Designing a nanobody against DnaJ

The target is the molecular chaperone DnaJ from Gammaproteobacteria, possibly a single domain of it.

Target sequence: MTQAQQAACELLEISPEQLDRQTLTQAYRRKMADFHPDQYQQLPPAVRQLIEQRAQQLNQARNCLEEFLESA

Starting nanobody, numbered sequentially along the chain: QVQLQESGGGLVQAGGSLRLSCAASGRTSSIHTMGWFRKAPGKEREFVAAIIYKLDKIYYADSVKGRFAFSRDNAKNTVYLQMNSLKPEDTAVYYCVAMTSYFDSSGRLINYDYWGQGTQVTVSS

Structure prediction before any mutation:
Amino acid sequence: MTQAQQAACELLEISPEQLDRQTLTQAYRRKMADFHPDQYQQLPPAVRQLIEQRAQQLNQARNCLEEFLESA
Amino acid sequence: QVQLQESGGGLVQAGGSLRLSCAASGRTSSIHTMGWFRKAPGKEREFVAAIIYKLDKIYYADSVKGRFAFSRDNAKNTVYLQMNSLKPEDTAVYYCVAMTSYFDSSGRLINYDYWGQGTQVTVSS
Repeated sequence: MTQAQQAACELLEISPEQLDRQTLTQAYRRKMADFHPDQYQQLPPAVRQLIEQRAQQLNQARNCLEEFLESA
Repeated sequence: QVQLQESGGGLVQAGGSLRLSCAASGRTSSIHTMGWFRKAPGKEREFVAAIIYKLDKIYYADSVKGRFAFSRDNAKNTVYLQMNSLKPEDTAVYYCVAMTSYFDSSGRLINYDYWGQGTQVTVSS
């Protein structure tokens, strides 16, 4: 497992030993529920942009771990 | 379902300080963001400061950075706004806001924001 894959597990709060497609999907959905940009519509654009950046990091982490699981 | 009690406003001379308080009660577990906005006569409501709980990060409007300090007391569900180096342009009604969200049984995101009644801050020159 690469450093990038380990960082993705940390961001999504998944133990690498428990990583599979079901745990990945569940962890991603849980994290996106906290950072869904639509929850922050009343905040200024600069703050909403920071939330969108976090959501993009979660998307990248999910994609990284999906690729890891496909190559196994 | 969330009630907000604001306090701490008043009249102060320029350069002075005030501390605003906002206590949240009721069903507070759904609150993801607590914040302060202000409304001056003839101006639109303006963002002042907020904390996003899941980031544990405080955001300030540029006009108040370095002068205002936002804090919270989780045990009391209370947030504070320490306002230092006050200027006449800080004169406004200050509103506390509690932003809540949840997912309904069909998976749709539901947002509801609770606003306090406001507290007047007046800064004289």

All structures and binding outcomes here are computer predictions, not measurements.

The first variant carries H32->R in CDR1, K54->A in CDR2 and F103->W in CDR3, and the modelled interface improves. H32 rests against the target's Q39 and Y40, whereas the longer, positively charged arginine trades Y40 for A33 and forms a salt bridge with D34. A54 keeps the lysine's contacts with target D34 and F35, so a long side chain seems unnecessary there. W103 shifts from target A33 to R29, packing against it and hydrogen bonding to its backbone. The new polar bonds are plausible contributors, though no single mutation can be credited. This variant becomes the template, the design on which further mutations are made.

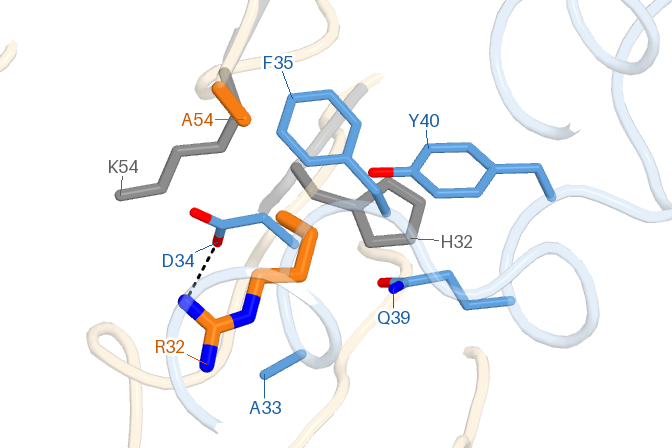
H32->R and K54->A near target A33, D34, F35, Q39 and Y40, with old side chains in gray, new ones in orange and target residues in blue. Here and below, any dashes link polar atoms that lie close in one sampled model; the description keeps to bonds found in a majority of the models.

Next come L55->Y in CDR2 with W103->K and N111->S in CDR3. The result is far inferior by the score, and the template stays. In the template, these three residues touch target F35, R29 and Q39, respectively. The variant has no reliable docked arrangement, so its contacts are unknown. One possible cost is that lysine replaces an aromatic ring with a positive charge beside the target's positive R29.

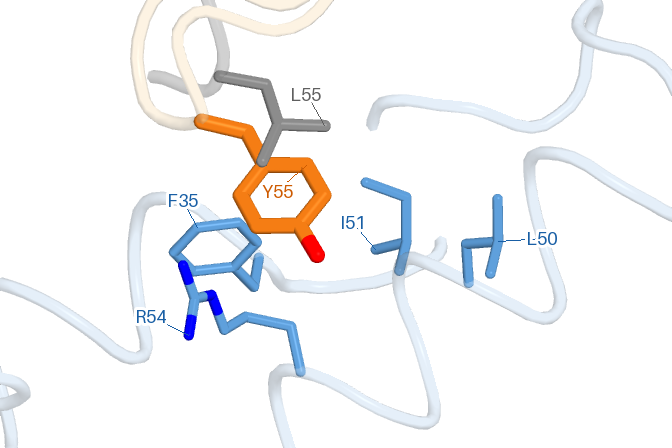
L55->Y with target F35, L50, I51 and R54.

Combining L55->F with the CDR3 mutations G107->A, L109->Q and D113->G is predicted to be strongly deleterious. The model cannot place this nanobody with confidence. Glutamine makes position 109 polar where leucine lies against target A33 and H36, and phenylalanine adds bulk beside target F35. G107 and D113 only graze the target, but adding or removing glycine can alter a loop's shape. The template is unchanged.

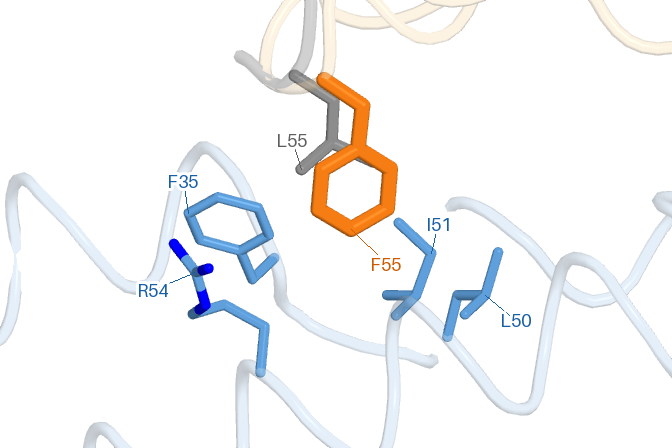
L55->F with target F35, L50, I51 and R54.

With R32->K and T33->N in CDR1, plus L55->I, the modelled interface deteriorates sharply. Yet K32 preserves the arginine's contacts, including the salt bridge to target D34. N33 packs against target Y40, which threonine only brushes, and I55 keeps F35 while adding L50. The contacts do not explain this loss, and the variant is dropped.

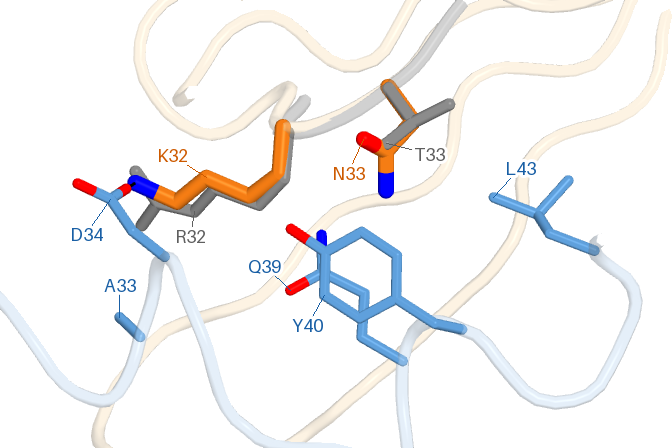
R32->K and T33->N with target A33, D34, Q39, Y40 and L43.

The next variant pairs I52->V in CDR2 with T100->V, W103->Y and L109->I in CDR3, and it is predicted to bind more tightly. Y103 gives up the tryptophan's backbone hydrogen bond but lies across target R29, M32 and A33, suggesting that its smaller ring fits this helical face well. V52 keeps target Y40 and releases L43, I109 keeps H36 and releases A33, and V100 makes no lasting contact. The nanobody's L55 also moves from target F35 to I51. All four mutations enter the template, their separate effects unresolved.

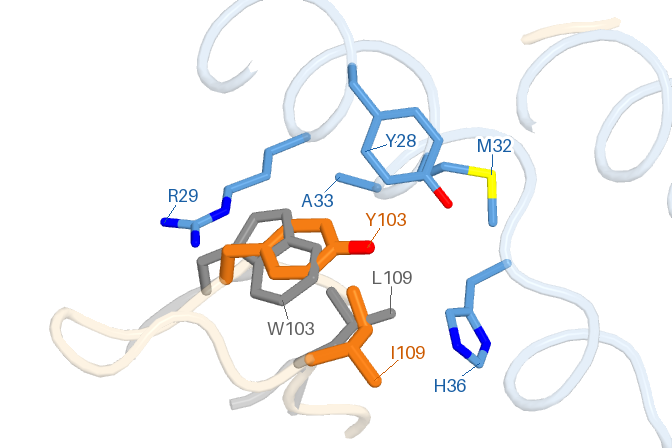
W103->Y and L109->I with target Y28, R29, M32, A33 and H36.

V52->M and Y59->N in CDR2, together with Y102->G in CDR3, are predicted to weaken binding greatly. No dependable complex emerges. In the template, V52 meets target Y40, Y59 covers V47, and Y102 skims A33. Asparagine would offer the nonpolar V47 much less surface, methionine may crowd Y40, and glycine may loosen the loop, but these are untested explanations. The template is retained.

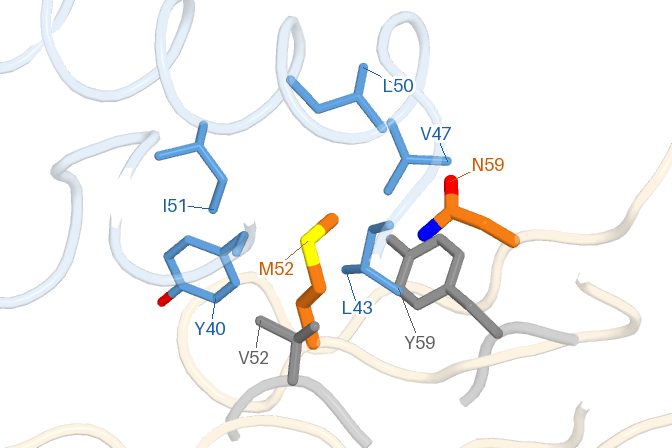
V52->M and Y59->N with target Y40, L43, V47, L50 and I51.

The CDR1 pair T28->I and S29->D is predicted to be roughly neutral. Neither position holds a steady contact with the target before or after, which probably explains why added hydrophobicity and charge matter so little. Neither mutation is kept.

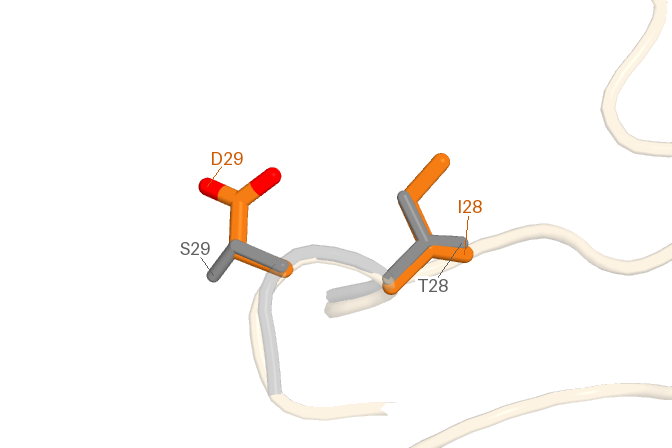
T28->I and S29->D, with no target residue close enough to be drawn.

A variant with T33->V in CDR1 and Y112->D in CDR3 is superior by the score. Valine resembles threonine in shape but has a methyl in place of the hydroxyl, and it packs against target Y40 and L43 where threonine barely reaches them. Y112 has no stable contact, whereas D112 hydrogen bonds through its backbone to target Q39. The nanobody's V100 gains a backbone bond to Q39 too, and M99 gains packing on Q39 and Q42, while R32 and S101 lose packing on Q39. The benefit may come from the nonpolar fit, a better seated CDR3, or both. This is the new template.

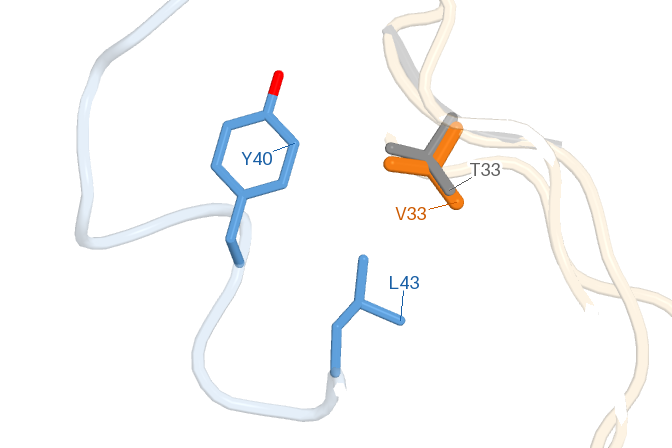
T33->V with target Y40 and L43.

Two reversions, V100->T and Y103->W, are now combined with N111->T, and the modelled interface deteriorates. T100 loses the backbone bond to target Q39, although T111 touches Q39 as asparagine does. W103 recovers its bond to the backbone of target R29 but gives up M32 and A33. Despite some new contacts nearby, the nanobody's M99 loses Q39 and Q42, and its framework R45 loses a hydrogen bond to Q42. The template stands.

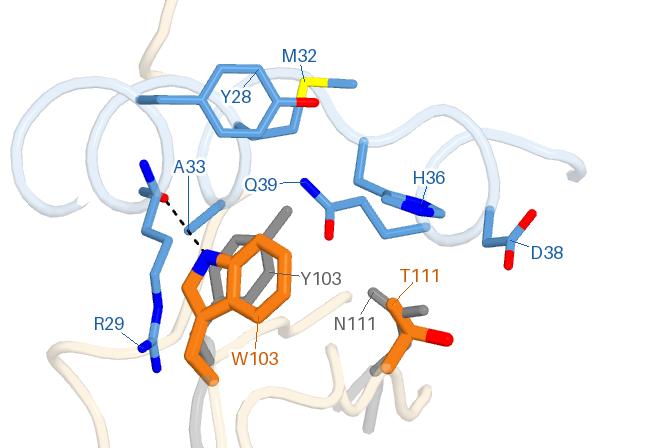
Y103->W and N111->T with target Y28, R29, M32, A33, H36, D38 and Q39.

Y103->W with N111->S, leaving V100 in place, is predicted to bind more weakly than the template and is not kept. S111 replaces packing on target Q39 with a hydrogen bond. W103 again exchanges the broad contact of tyrosine for R29 alone, and the nanobody's R45 again loses Q42. These two variants suggest that tyrosine suits this template better than tryptophan, although both also replace N111.

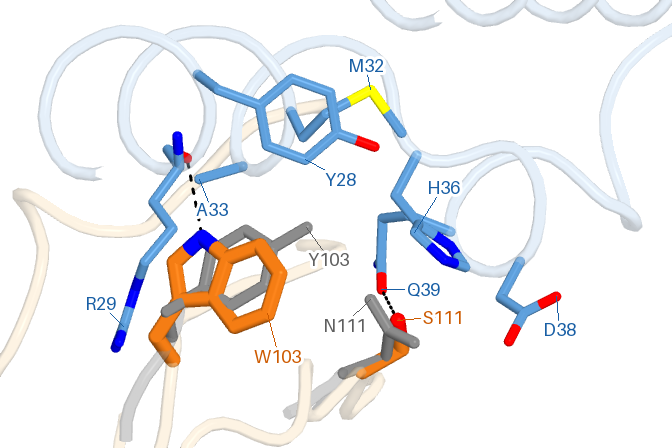
Y103->W and N111->S with target Y28, R29, M32, A33, H36, D38 and Q39.

The combination of R32->K, I109->N and D113->L is far inferior by the score. The nanobody docks differently. K32 has no steady contact, so the arginine's salt bridge to target D34 and hydrogen bond to the A33 backbone are gone. N109 leaves target H36 and just reaches Q57, while L113 lies on D34 and F35, far from the Q42 that aspartate bonds to. Changing three anchoring residues at once probably undermines the original arrangement, and the template is kept.

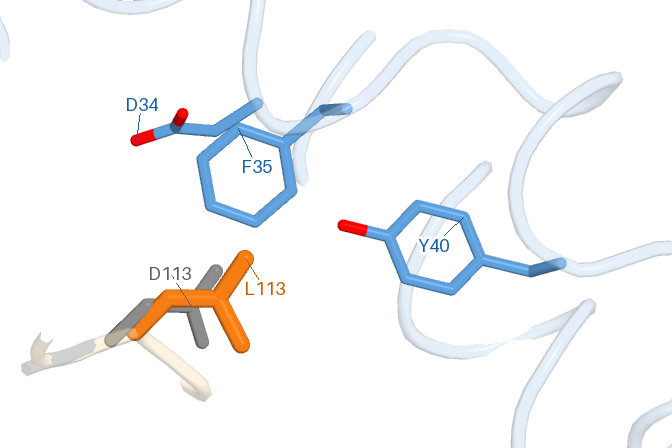
D113->L with target D34, F35 and Y40, the old nanobody laid onto the new pose.

Introducing R32->Y, A54->V, S101->Q and G107->E is predicted to be highly deleterious. Y32 packs against target Q39 and Y40 and bonds to the Q39 backbone, but an uncharged ring cannot keep the salt bridge to D34. V54 has the same partners as alanine, Q101 keeps the serine's bond to Q39 and adds target A33, and E107 merely grazes R30. Meanwhile, the nanobody's M99 and V100 lose Q39 and Y103 loses R29. The new contacts apparently fail to compensate, so none of these mutations is adopted.

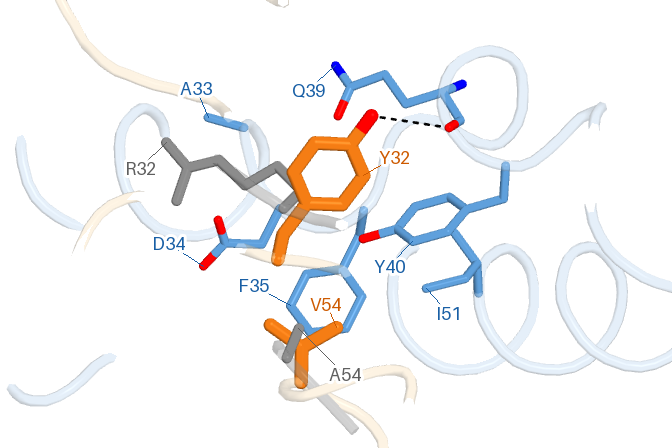
A54->V and R32->Y with target A33, D34, F35, Q39, Y40 and I51.

For G107->A and D112->G, both in CDR3, the model predicts weaker binding. Position 107 barely meets target R29 with either residue, but G112 loses the backbone hydrogen bond to Q39. Glycine has the same backbone groups, so its flexibility may be letting the loop drift, though A107 could also contribute. D112 and G107 remain in the template.

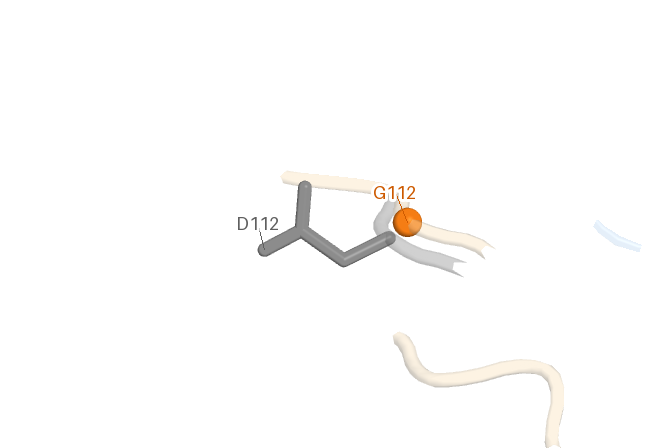
D112->G, with no target residue close enough to be drawn.

When A54->Q is paired with Y103->A, the modelled interface deteriorates severely. Q54 keeps target D34 and F35 and even adds a hydrogen bond to D34. A103, however, is too short to replace the ring that covers target R29, M32 and A33, and it makes no stable contact. That missing surface is the likelier cause, and the variant is set aside.

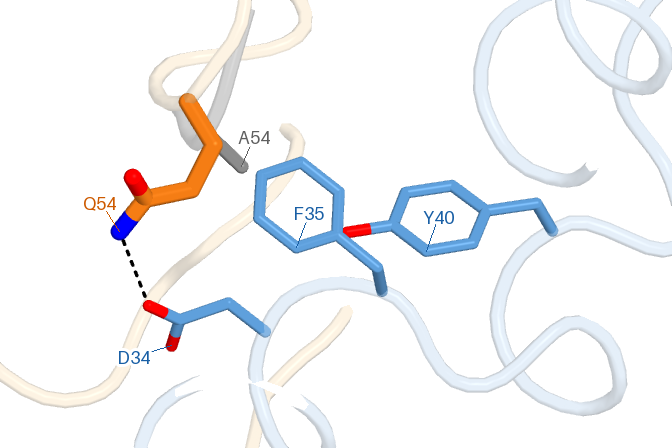
A54->Q with target D34, F35 and Y40.

A54->L, L55->W and Y59->R in CDR2, along with I109->L, give a variant predicted to bind far more weakly. It finds no convincing position on the target. In the template, A54 sits against target D34 and F35, L55 against L50 and I51, and Y59 against V47. Extra bulk and a charge may suit this mostly nonpolar patch poorly. Leucine at 109, beside target H36, is less suspect because earlier templates tolerate it. The template does not change.

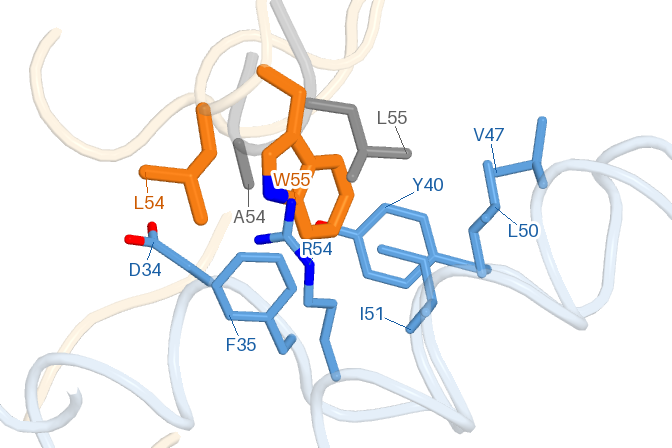
L55->W and A54->L with target D34, F35, Y40, V47, L50, I51 and R54, the variant laid onto the earlier design's pose.

The CDR3 mutations S101->L and I109->V prove strongly deleterious in the prediction. L101 packs against target A33, H36 and Q39 but cannot make the serine's hydrogen bond to Q39, and the shorter V109 hardly reaches H36. The nanobody's V100 and N111 lose Q39 and Y103 loses M32, although R32 and M99 gain contacts with Q39. A bulky residue at 101 may displace its neighbors. The template is retained.

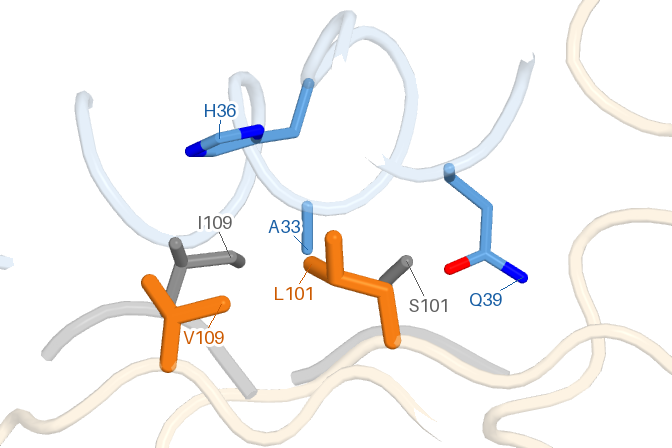
S101->L and I109->V with target A33, H36 and Q39.

The best design is therefore the template that acquired T33->V and Y112->D. It also carries H32->R, I52->V, K54->A, T100->V, F103->Y and L109->I relative to the start. It is far superior to the starting nanobody by the score, and its interface is modelled with confidence.

Final sequence: QVQLQESGGGLVQAGGSLRLSCAASGRTSSIRVMGWFRKAPGKEREFVAAIVYALDKIYYADSVKGRFAFSRDNAKNTVYLQMNSLKPEDTAVYYCVAMVSYYDSSGRIINDDYWGQGTQVTVSS

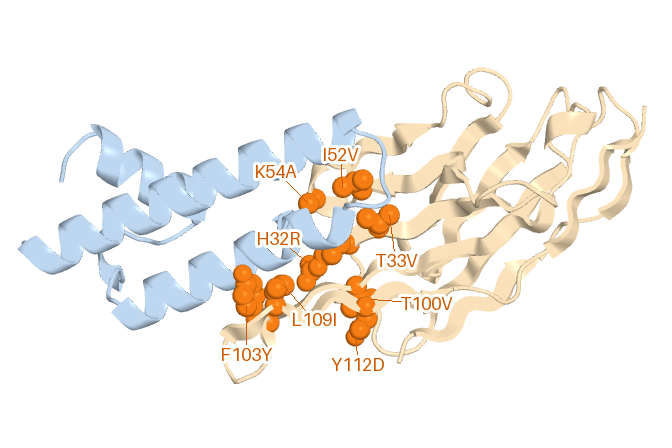
The whole final complex, with the target in pale blue, the nanobody in pale orange and side chains that differ from the start as orange spheres.

The predictions favor a binder that combines nonpolar packing with a few well placed polar bonds. On the target's helical face, they favor arginine at nanobody position 32 to pair with D34, tyrosine at 103 to cover R29, M32 and A33, and isoleucine or leucine at 109 against H36. The target's patch of F35, Y40, L43, P44, V47, L50 and I51 is best served by compact side chains at 33, 52 and 54, leucine at 55, and the aromatic F47 and Y59. Target Q39 takes hydrogen bonds from the nanobody's small S101 and the backbones of V100 and D112, with M99 and N111 packed alongside, while target Q42 bonds to R45 and D113.

The predictions disfavor variants that replace R32, remove the ring at 59 or 103, enlarge 55 or 101, make 109 polar, or put new glycines into CDR3. Because the mutations come in groups, these preferences are inferences, and an extra contact alone does not ensure tighter predicted binding.